The starting design is a 70-residue minibinder that lays a long N-terminal loop and two helices against DNA polymerase III subunit chi from Pseudomonadota. All structures and binding outcomes here are computed, not measured.

Target: MRVDFYQLSRDPAEAALPLIARATLKAGERLLVVSGDEGQRGRISEALWSKLADSFLAHGDAGGPDDARQPILLSDRPDPANGARYMAIADGMWRDGEPPFERVFFMFDEQTLQPARDCWRMLGNRDALERRFWKQQDGKWVEGP

Starting design: NSSDSESDIDNIIKYMNSPEEDTELSKIKKILTKIFHKFIKKLEESGKFTSSEIIELRLEFAEFIKELKQ

Co-folded model of the target and the binder:
């Protein structure tokens, strides 16, 4: 499993998620997006409709009869009902998937920095897990210190 | 600072850093997506269509946009 830590600065998770989603779909993968905040899930959905509109990032909210059809699924739990092998955590609260995801995009900000550091150390104790740290500089994501 | 051993560049990060397209086709796709979004909202608000019917339209539109070229 690989976990990429994305340190959000001025932009919220909603700004980065369309980019992650486009990249995931281009890789031939599906995405599960997790946030416990219904308001944030709504803002993520609006961003998926509007930010990269030329890519048309088809998505839906989890909990319906058509979850298995969604290329991008928005949920409050780490349940890949759409068959996603990739998960994005948008609210800075770490969640393990069952079965494990192949890729996790873990987004955190100043308010969730300490929990993210604790999560970084915890994941370092796991076998067969890669961790990388990314930050945004001049509108691009670059590997951090 | 550039002498570190090369790390594998993740294809996801590469796509995330890709510049936005600024072609006439890209502009048309953005317009079509905005129109489609308003259309879907009207269908949902009408109450005359099931969620499965709406999702079918969204998935067909996704395929149309993906196949739309030049």
């Amino acid at each position: 499993m690989r976990v990429d830590f994305y340190q959000l600065s001025r932009d919220p998770a909603e700004a980065a998620l369309p980019l992650i989603a486009r990249a995931t779909l281009k890789a031939g993968e599906r995405l599960l997006v997790v946030s416990g905040d219904e308001g944030q899930r709504g803002r993520i959905s609006e961003a998926l409709w509007s930010k990269l509109a030329d890519s048309f990032l088809a998505h839906g909210d989890a909990g319906g009869p058509d979850d298995a059809r969604q290329p991008i699924l928005l949920s409050d739990r780490p349940d890949p009902a759409n068959g996603a092998r990739y998960m994005a955590i948008a609210d800075g609260m770490w969640r393990d998937g069952e079965p494990p995801f192949e890729r996790v995009f873990f987004m955190f900000d100043e308010q969730t920095l300490q929990p993210a550091r604790d999560c970084w150390r915890m994941l370092g104790n796991r076998d067969a897990l890669e961790r990388r740290f990314w930050k945004q500089q001049d509108g691009k994501w670059v590997e951090g210190p | 600072n550039s002498s570190d051993s090369e790390s594998d560049i993740d294809n996801i990060i590469k796509y995330m850093n890709s510049p936005e397209e600024d072609t006439e086709l890209s502009k048309i796709k953005k317009i079509l997506t905005k129109i489609f979004h308003k259309f879907i909202k009207k269908l949902e608000e009408s109450g005359k269509f099931t969620s499965s019917e709406i999702i079918e339209l969204r998935l067909e539109f996704a395929e149309f946009i993906k196949e739309l070229k030049q």

In the binder's loop, Ile12, Ile13 and Met16 cover a largely nonpolar patch that includes target Tyr6, Ile20, Ala23 and Trp141. The helices gather around target Trp49 and Phe56, and the second also makes polar contacts with target Asp66 and Arg69. This is the first working design.

After S7N/E20K/E21L/F36Y, predicted affinity for the target is far lower. Beforehand, binder Ser7 has no lasting partner, while Glu20 rests on target Leu52, Glu21 lies near target Asp54, and Phe36 meets target Trp49 and Phe56. The variant cannot be placed reliably, so contacts cannot explain the loss. It is dropped.

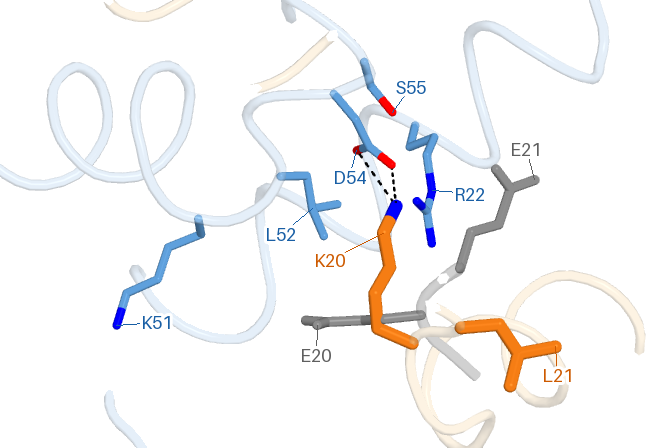
E20K/E21L near target Arg22, Leu52 and Asp54, with old side chains gray, new ones orange and target residues blue. In every panel, a dashed line is a polar contact in that particular model; only those that persist from model to model count as bonds in the text.

Under I12P/N17G, computed affinity moves upward, and this becomes the working design. The binder shifts: Pro12 keeps isoleucine's contacts with target Ala23 and Phe105 but trades Arg103 for Ile20, while Gly17 gives up a hydrogen bond to the target Trp141 backbone. Binder Asp8 gains a salt bridge to target Lys26, and binder Ile9 reaches target Ala23 and Tyr86. Rigid proline and flexible glycine may reshape the loop, but their effects cannot be separated.

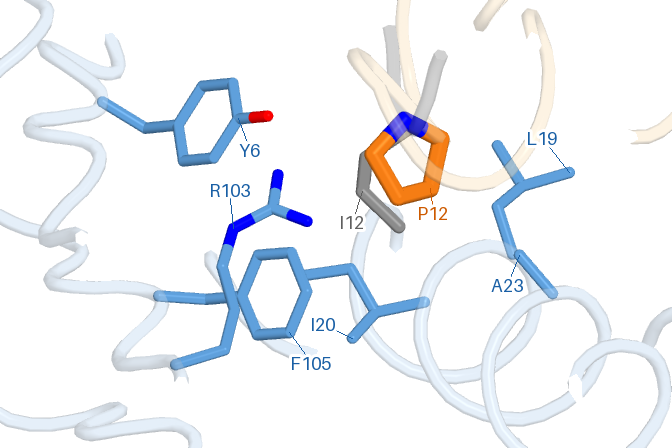
I12P near target Ile20, Ala23 and Phe105, with the old binder laid onto the new pose.

Swap in K30V and the design ends up a weaker binder in the model, so Lys30 stays. Both side chains touch target Ala53 and Asp54 from the first helix. Lysine's charge may suit that acidic neighbour, and valine generally favors helices less.

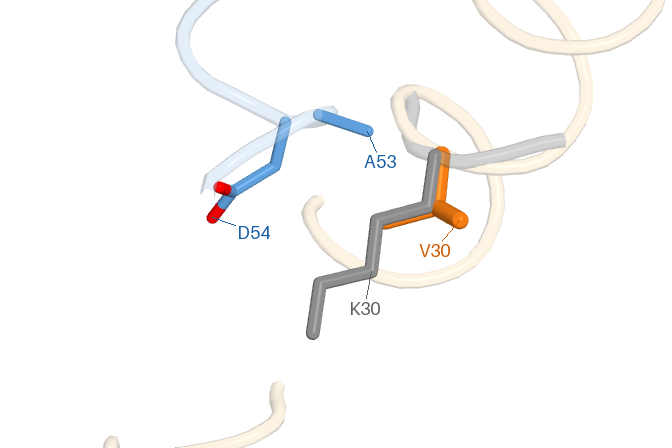
K30V beside target Ala53 and Asp54.

Following T33I, the binder is expected to bind more tightly, and the substitution joins the working design. In the first helix, Thr33 hydrogen-bonds to the target Ala53 backbone and touches target Phe56; isoleucine instead lies against target Asp54, Ser55 and Phe56. More nonpolar surface beside the aromatic ring plausibly outweighs the lost hydrogen bond.

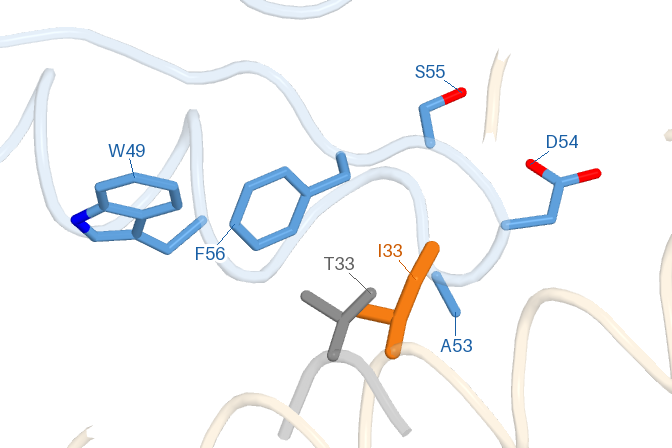
T33I among target Ala53, Asp54, Ser55 and Phe56.

The sequence containing S7I/I13L binds with about unchanged tightness in the prediction and is not kept. Unlike serine, Ile7 engages target Arg22, Ala23 and Lys26, with a backbone hydrogen bond to the last. Leu13 keeps most of isoleucine's partners but loses target Leu19, and binder Asp8 loses its salt bridge. Gains and losses may cancel.

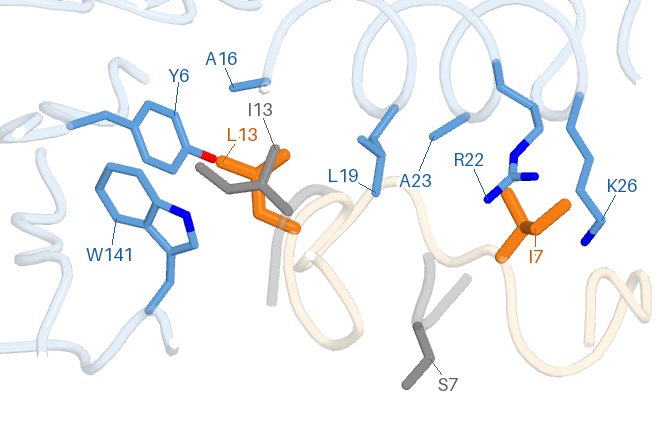
S7I/I13L with target Tyr6, Leu19, Arg22, Lys26 and Trp141.

Relative to the working design, S7I/I55T is predicted to bind about the same, and is set aside. Ile7 again settles on target Arg22, Ala23 and Lys26 as the bridge from binder Asp8 disappears, perhaps an even exchange. In the second helix, Thr55 touches target Asp66 just as isoleucine does.

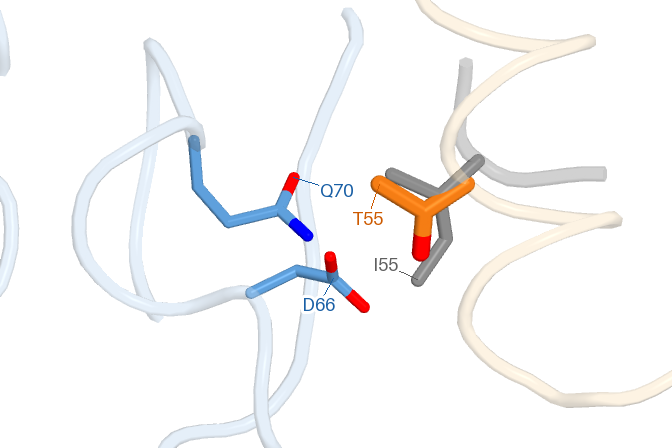
I55T near target Asp66 and Gln70.

After P12I/I54L/I55T/E67K, modelled affinity is lower, and the working design stands. The binder shifts, and Ile12 retains only target Ala23 among proline's partners. Binder positions 54 and 67 have no persistent contacts before or after, and position 55 stays on target Asp66. Losing proline is a likely cause, though not an isolated one.

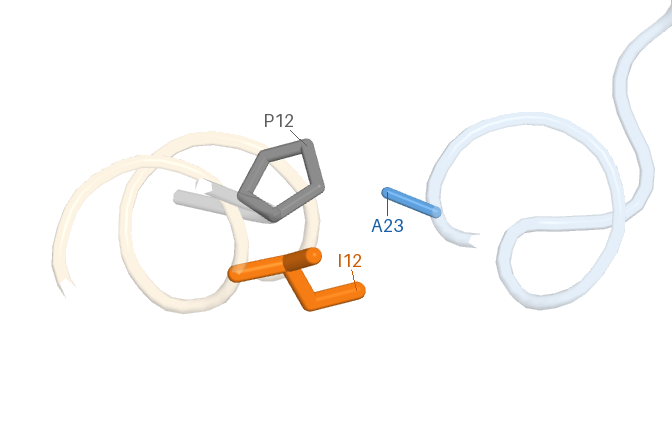
P12I beside target Ala23, with the old binder laid onto the new pose.

Under P12A/S52G, predicted affinity moves sharply downward, and neither substitution is kept. Ala12 only grazes target Leu19 and Ala23, whereas proline sits against Ile20, Ala23 and Phe105. Gly52 lacks serine's hydrogen bond to target Asp66. Loop and second helix each lose a hold, and either loss could matter.

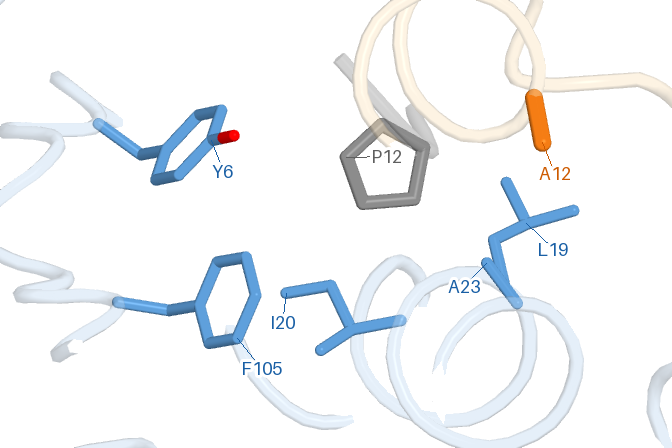
P12A near target Leu19, Ile20, Ala23 and Phe105.

Swap in I55T/E56D and the modelled binding ends up much like that of the working design, which is retained. Thr55 still meets target Asp66, and the shorter Asp56 preserves glutamate's salt bridge to target Arg69, consistent with little change.

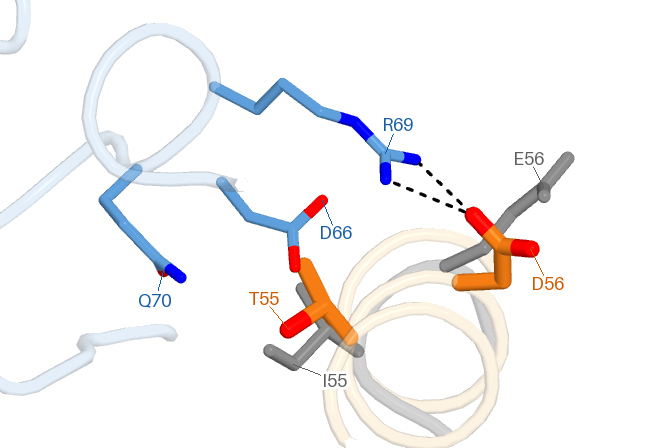
I55T/E56D with target Asp66, Arg69 and Gln70.

Following D8E/I9L/I13Y/L59I, the binder is expected to bind far less tightly, and the variant is discarded. In the working design, Asp8 pairs with target Lys26, Ile9 and Ile13 cover the nonpolar patch, and Leu59 leans on target Arg69 and Pro71. No dependable arrangement emerges for the variant. Bulky tyrosine might disrupt the loop's fit, but that is conjecture.

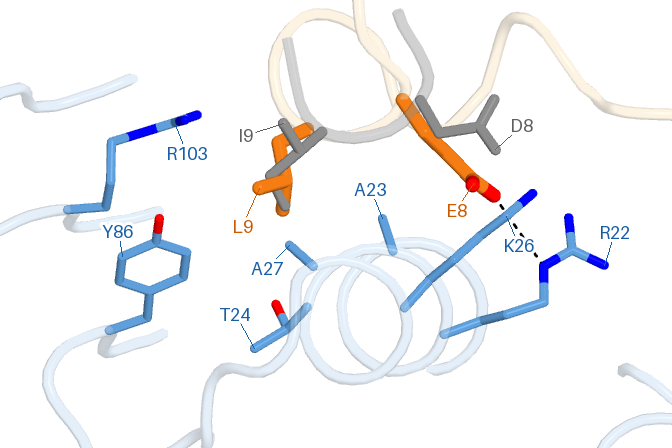
D8E/I9L near target Ala23, Lys26, Tyr86 and Arg103.

The sequence containing I55T alone binds with essentially unchanged computed tightness and is not adopted. Either side chain rests against target Asp66, suggesting that this polar spot accepts both branched residues and gains little from the more hydrophobic one.

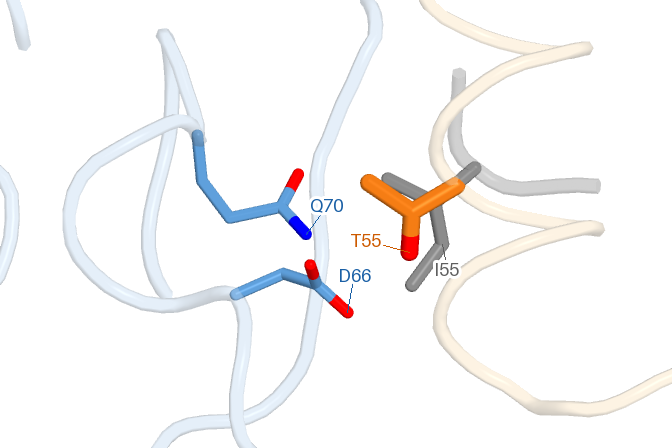
I55T beside target Asp66 and Gln70.

Relative to the working design, E56D is predicted to bind worse, so Glu56 stays. The salt bridge to target Arg69 survives. Binder His37 and Arg58 leave target Phe56, but they also do so in the neutral I55T/E56D variant. The contacts do not clearly explain why aspartate costs something only on its own.

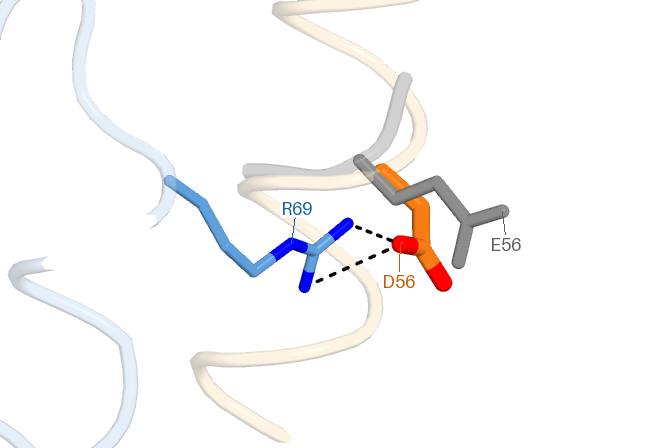
E56D beside target Arg69.

After D8R/D10V/R58L/F61L, computed affinity is far lower, and nothing carries forward. Arg8 loses aspartate's bridge to target Lys26. Val10 keeps its backbone hydrogen bonds and touches target Trp134, but forfeits salt bridges to target Arg2 and Arg132. Binder Leu58 and Leu61 retain their predecessors' aromatic partners. Stripping acidic groups from a loop facing basic residues may therefore contribute, although the helix substitutions cannot be excluded.

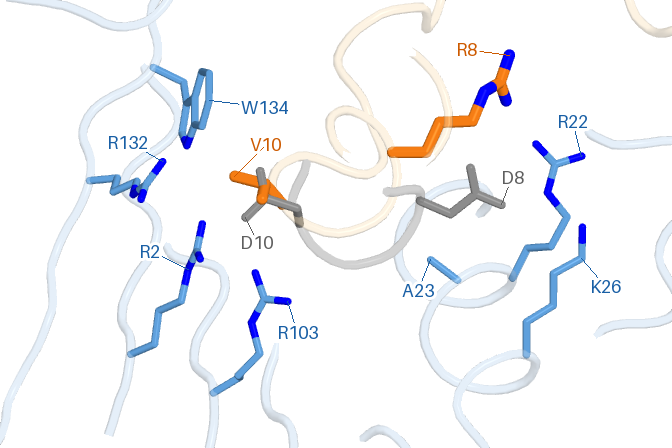
D8R/D10V with target Arg2, Lys26, Arg103, Arg132 and Trp134.

Under I13L alone, modelled affinity moves downward, and the working design is unchanged. Both isomers contact target Tyr6, Ala16, Leu19, Ile20 and Trp141, so the local contacts do not explain the decline. The neutral S7I/I13L result suggests that leucine's effect depends on the rest of the loop.

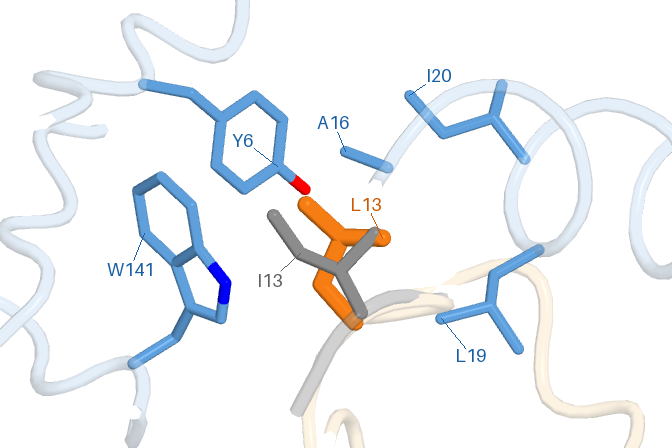
I13L among target Tyr6, Ala16, Leu19, Ile20 and Trp141.

Swap in I9L/P12I/I13Y/S51E and the design ends up a much weaker predicted binder, which is dropped. Leu9 loses target Ala27 and the backbone hydrogen bond to target Arg103. Ile12 trades target Ala23 and Phe105 for Tyr6, and Tyr13 keeps only target Trp141. Binder position 51 remains without a partner. Binder Asp10 also loses its backbone hydrogen bonds, suggesting a poorly seated loop.

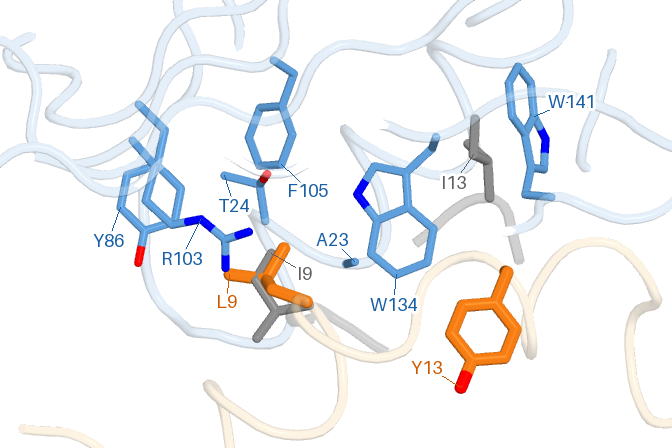
I9L/I13Y with target Ala23, Tyr86, Arg103 and Trp141.

Following K14F/M16F/E20R/S52Q, the binder is expected to bind much less tightly, and the working design stands. Binder position 14 only brushes target Trp141 either way. Phe16 keeps target Leu19 and adds Lys51, but loses methionine's contacts with target Asp11, Ala16 and Trp141. Arg20 turns a salt bridge to target Arg22 into a meeting of positive charges, and Gln52 loses the hydrogen bond to target Asp66. Shape and charge may both contribute.

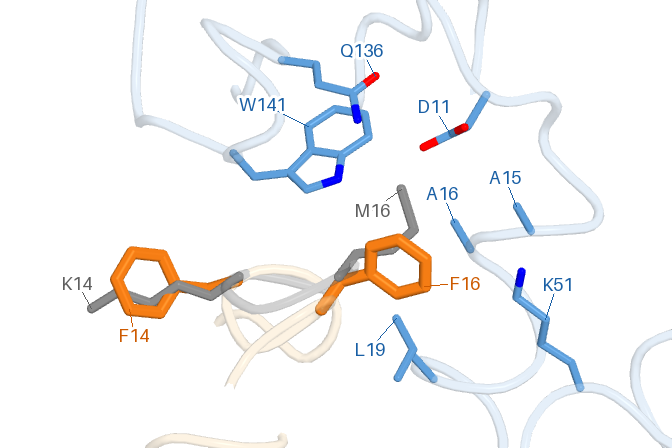
K14F/M16F near target Asp11, Ala16, Leu19, Lys51 and Trp141.

The sequence containing S7I/I13L/I31V/I55T binds more tightly in the prediction and becomes the working design. Ile7 gains target Arg22, Ala23 and Lys26, Leu13 loses target Leu19, and Thr55 stays on target Asp66. Binder Phe36 and Ile40 reach target Trp49, while binder Asp8 loses its bridge. These changes also appear in neutral variants, and binder position 31 has no lasting target contact before or after. Val31 may act through the fold, or the substitutions may cooperate; the contacts do not settle it.

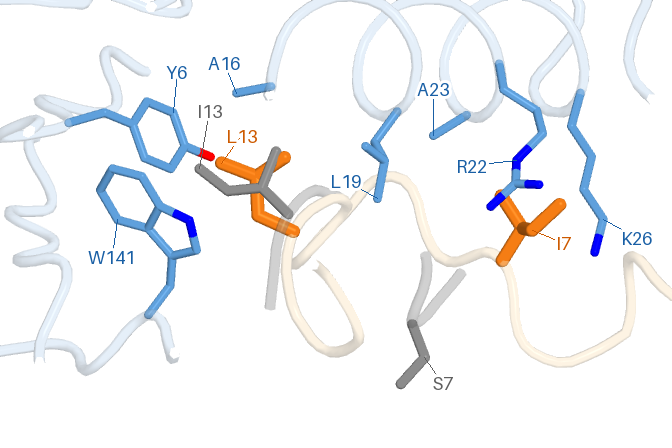
S7I/I13L among target Tyr6, Ala16, Arg22, Ala23, Lys26 and Trp141.

This design is the best overall, carrying S7I/I12P/I13L/N17G/I31V/T33I/I55T. It is predicted to bind far better than the start, with a confidently modelled interface.

Final design: NSSDSEIDIDNPLKYMGSPEEDTELSKIKKVLIKIFHKFIKKLEESGKFTSSEITELRLEFAEFIKELKQ

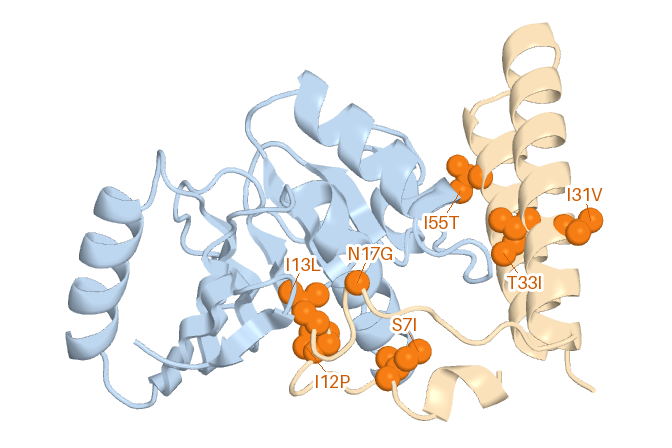
The whole final complex, with the target pale blue, the binder pale orange and side chains that differ from the start as orange spheres.

The predictions favor a binder that covers two nonpolar regions of the target and matches the charges around them. On the patch around target Ile20, Ala23 and Trp141, they favor a loop with Ile9, Pro12, an aliphatic residue at 13, flexible Met16 and Gly17. Binder Asp10 and Glu20 supply acidic partners for target arginines. Most of these preferences are inferred from grouped substitutions.

Around target Trp49 and Phe56, the clearest single gain is hydrophobic Ile33 on the binder, in a surface shared with Phe36, Ile40, Arg58, Phe61 and Ile65. At the polar edges, the predictions favor Lys30 beside target Asp54, Ser52 bonded to target Asp66, and Glu56 paired with target Arg69. Binder Ile7, Leu13, Val31 and Thr55 are favored as a set, with none shown to help alone.

The changes to avoid, going by the variants predicted to bind worse, are replacing binder Pro12, putting aromatic rings at 13 or 16, making the loop's acidic residues basic or nonpolar, removing the Ser52 hydroxyl, and placing valine at 30.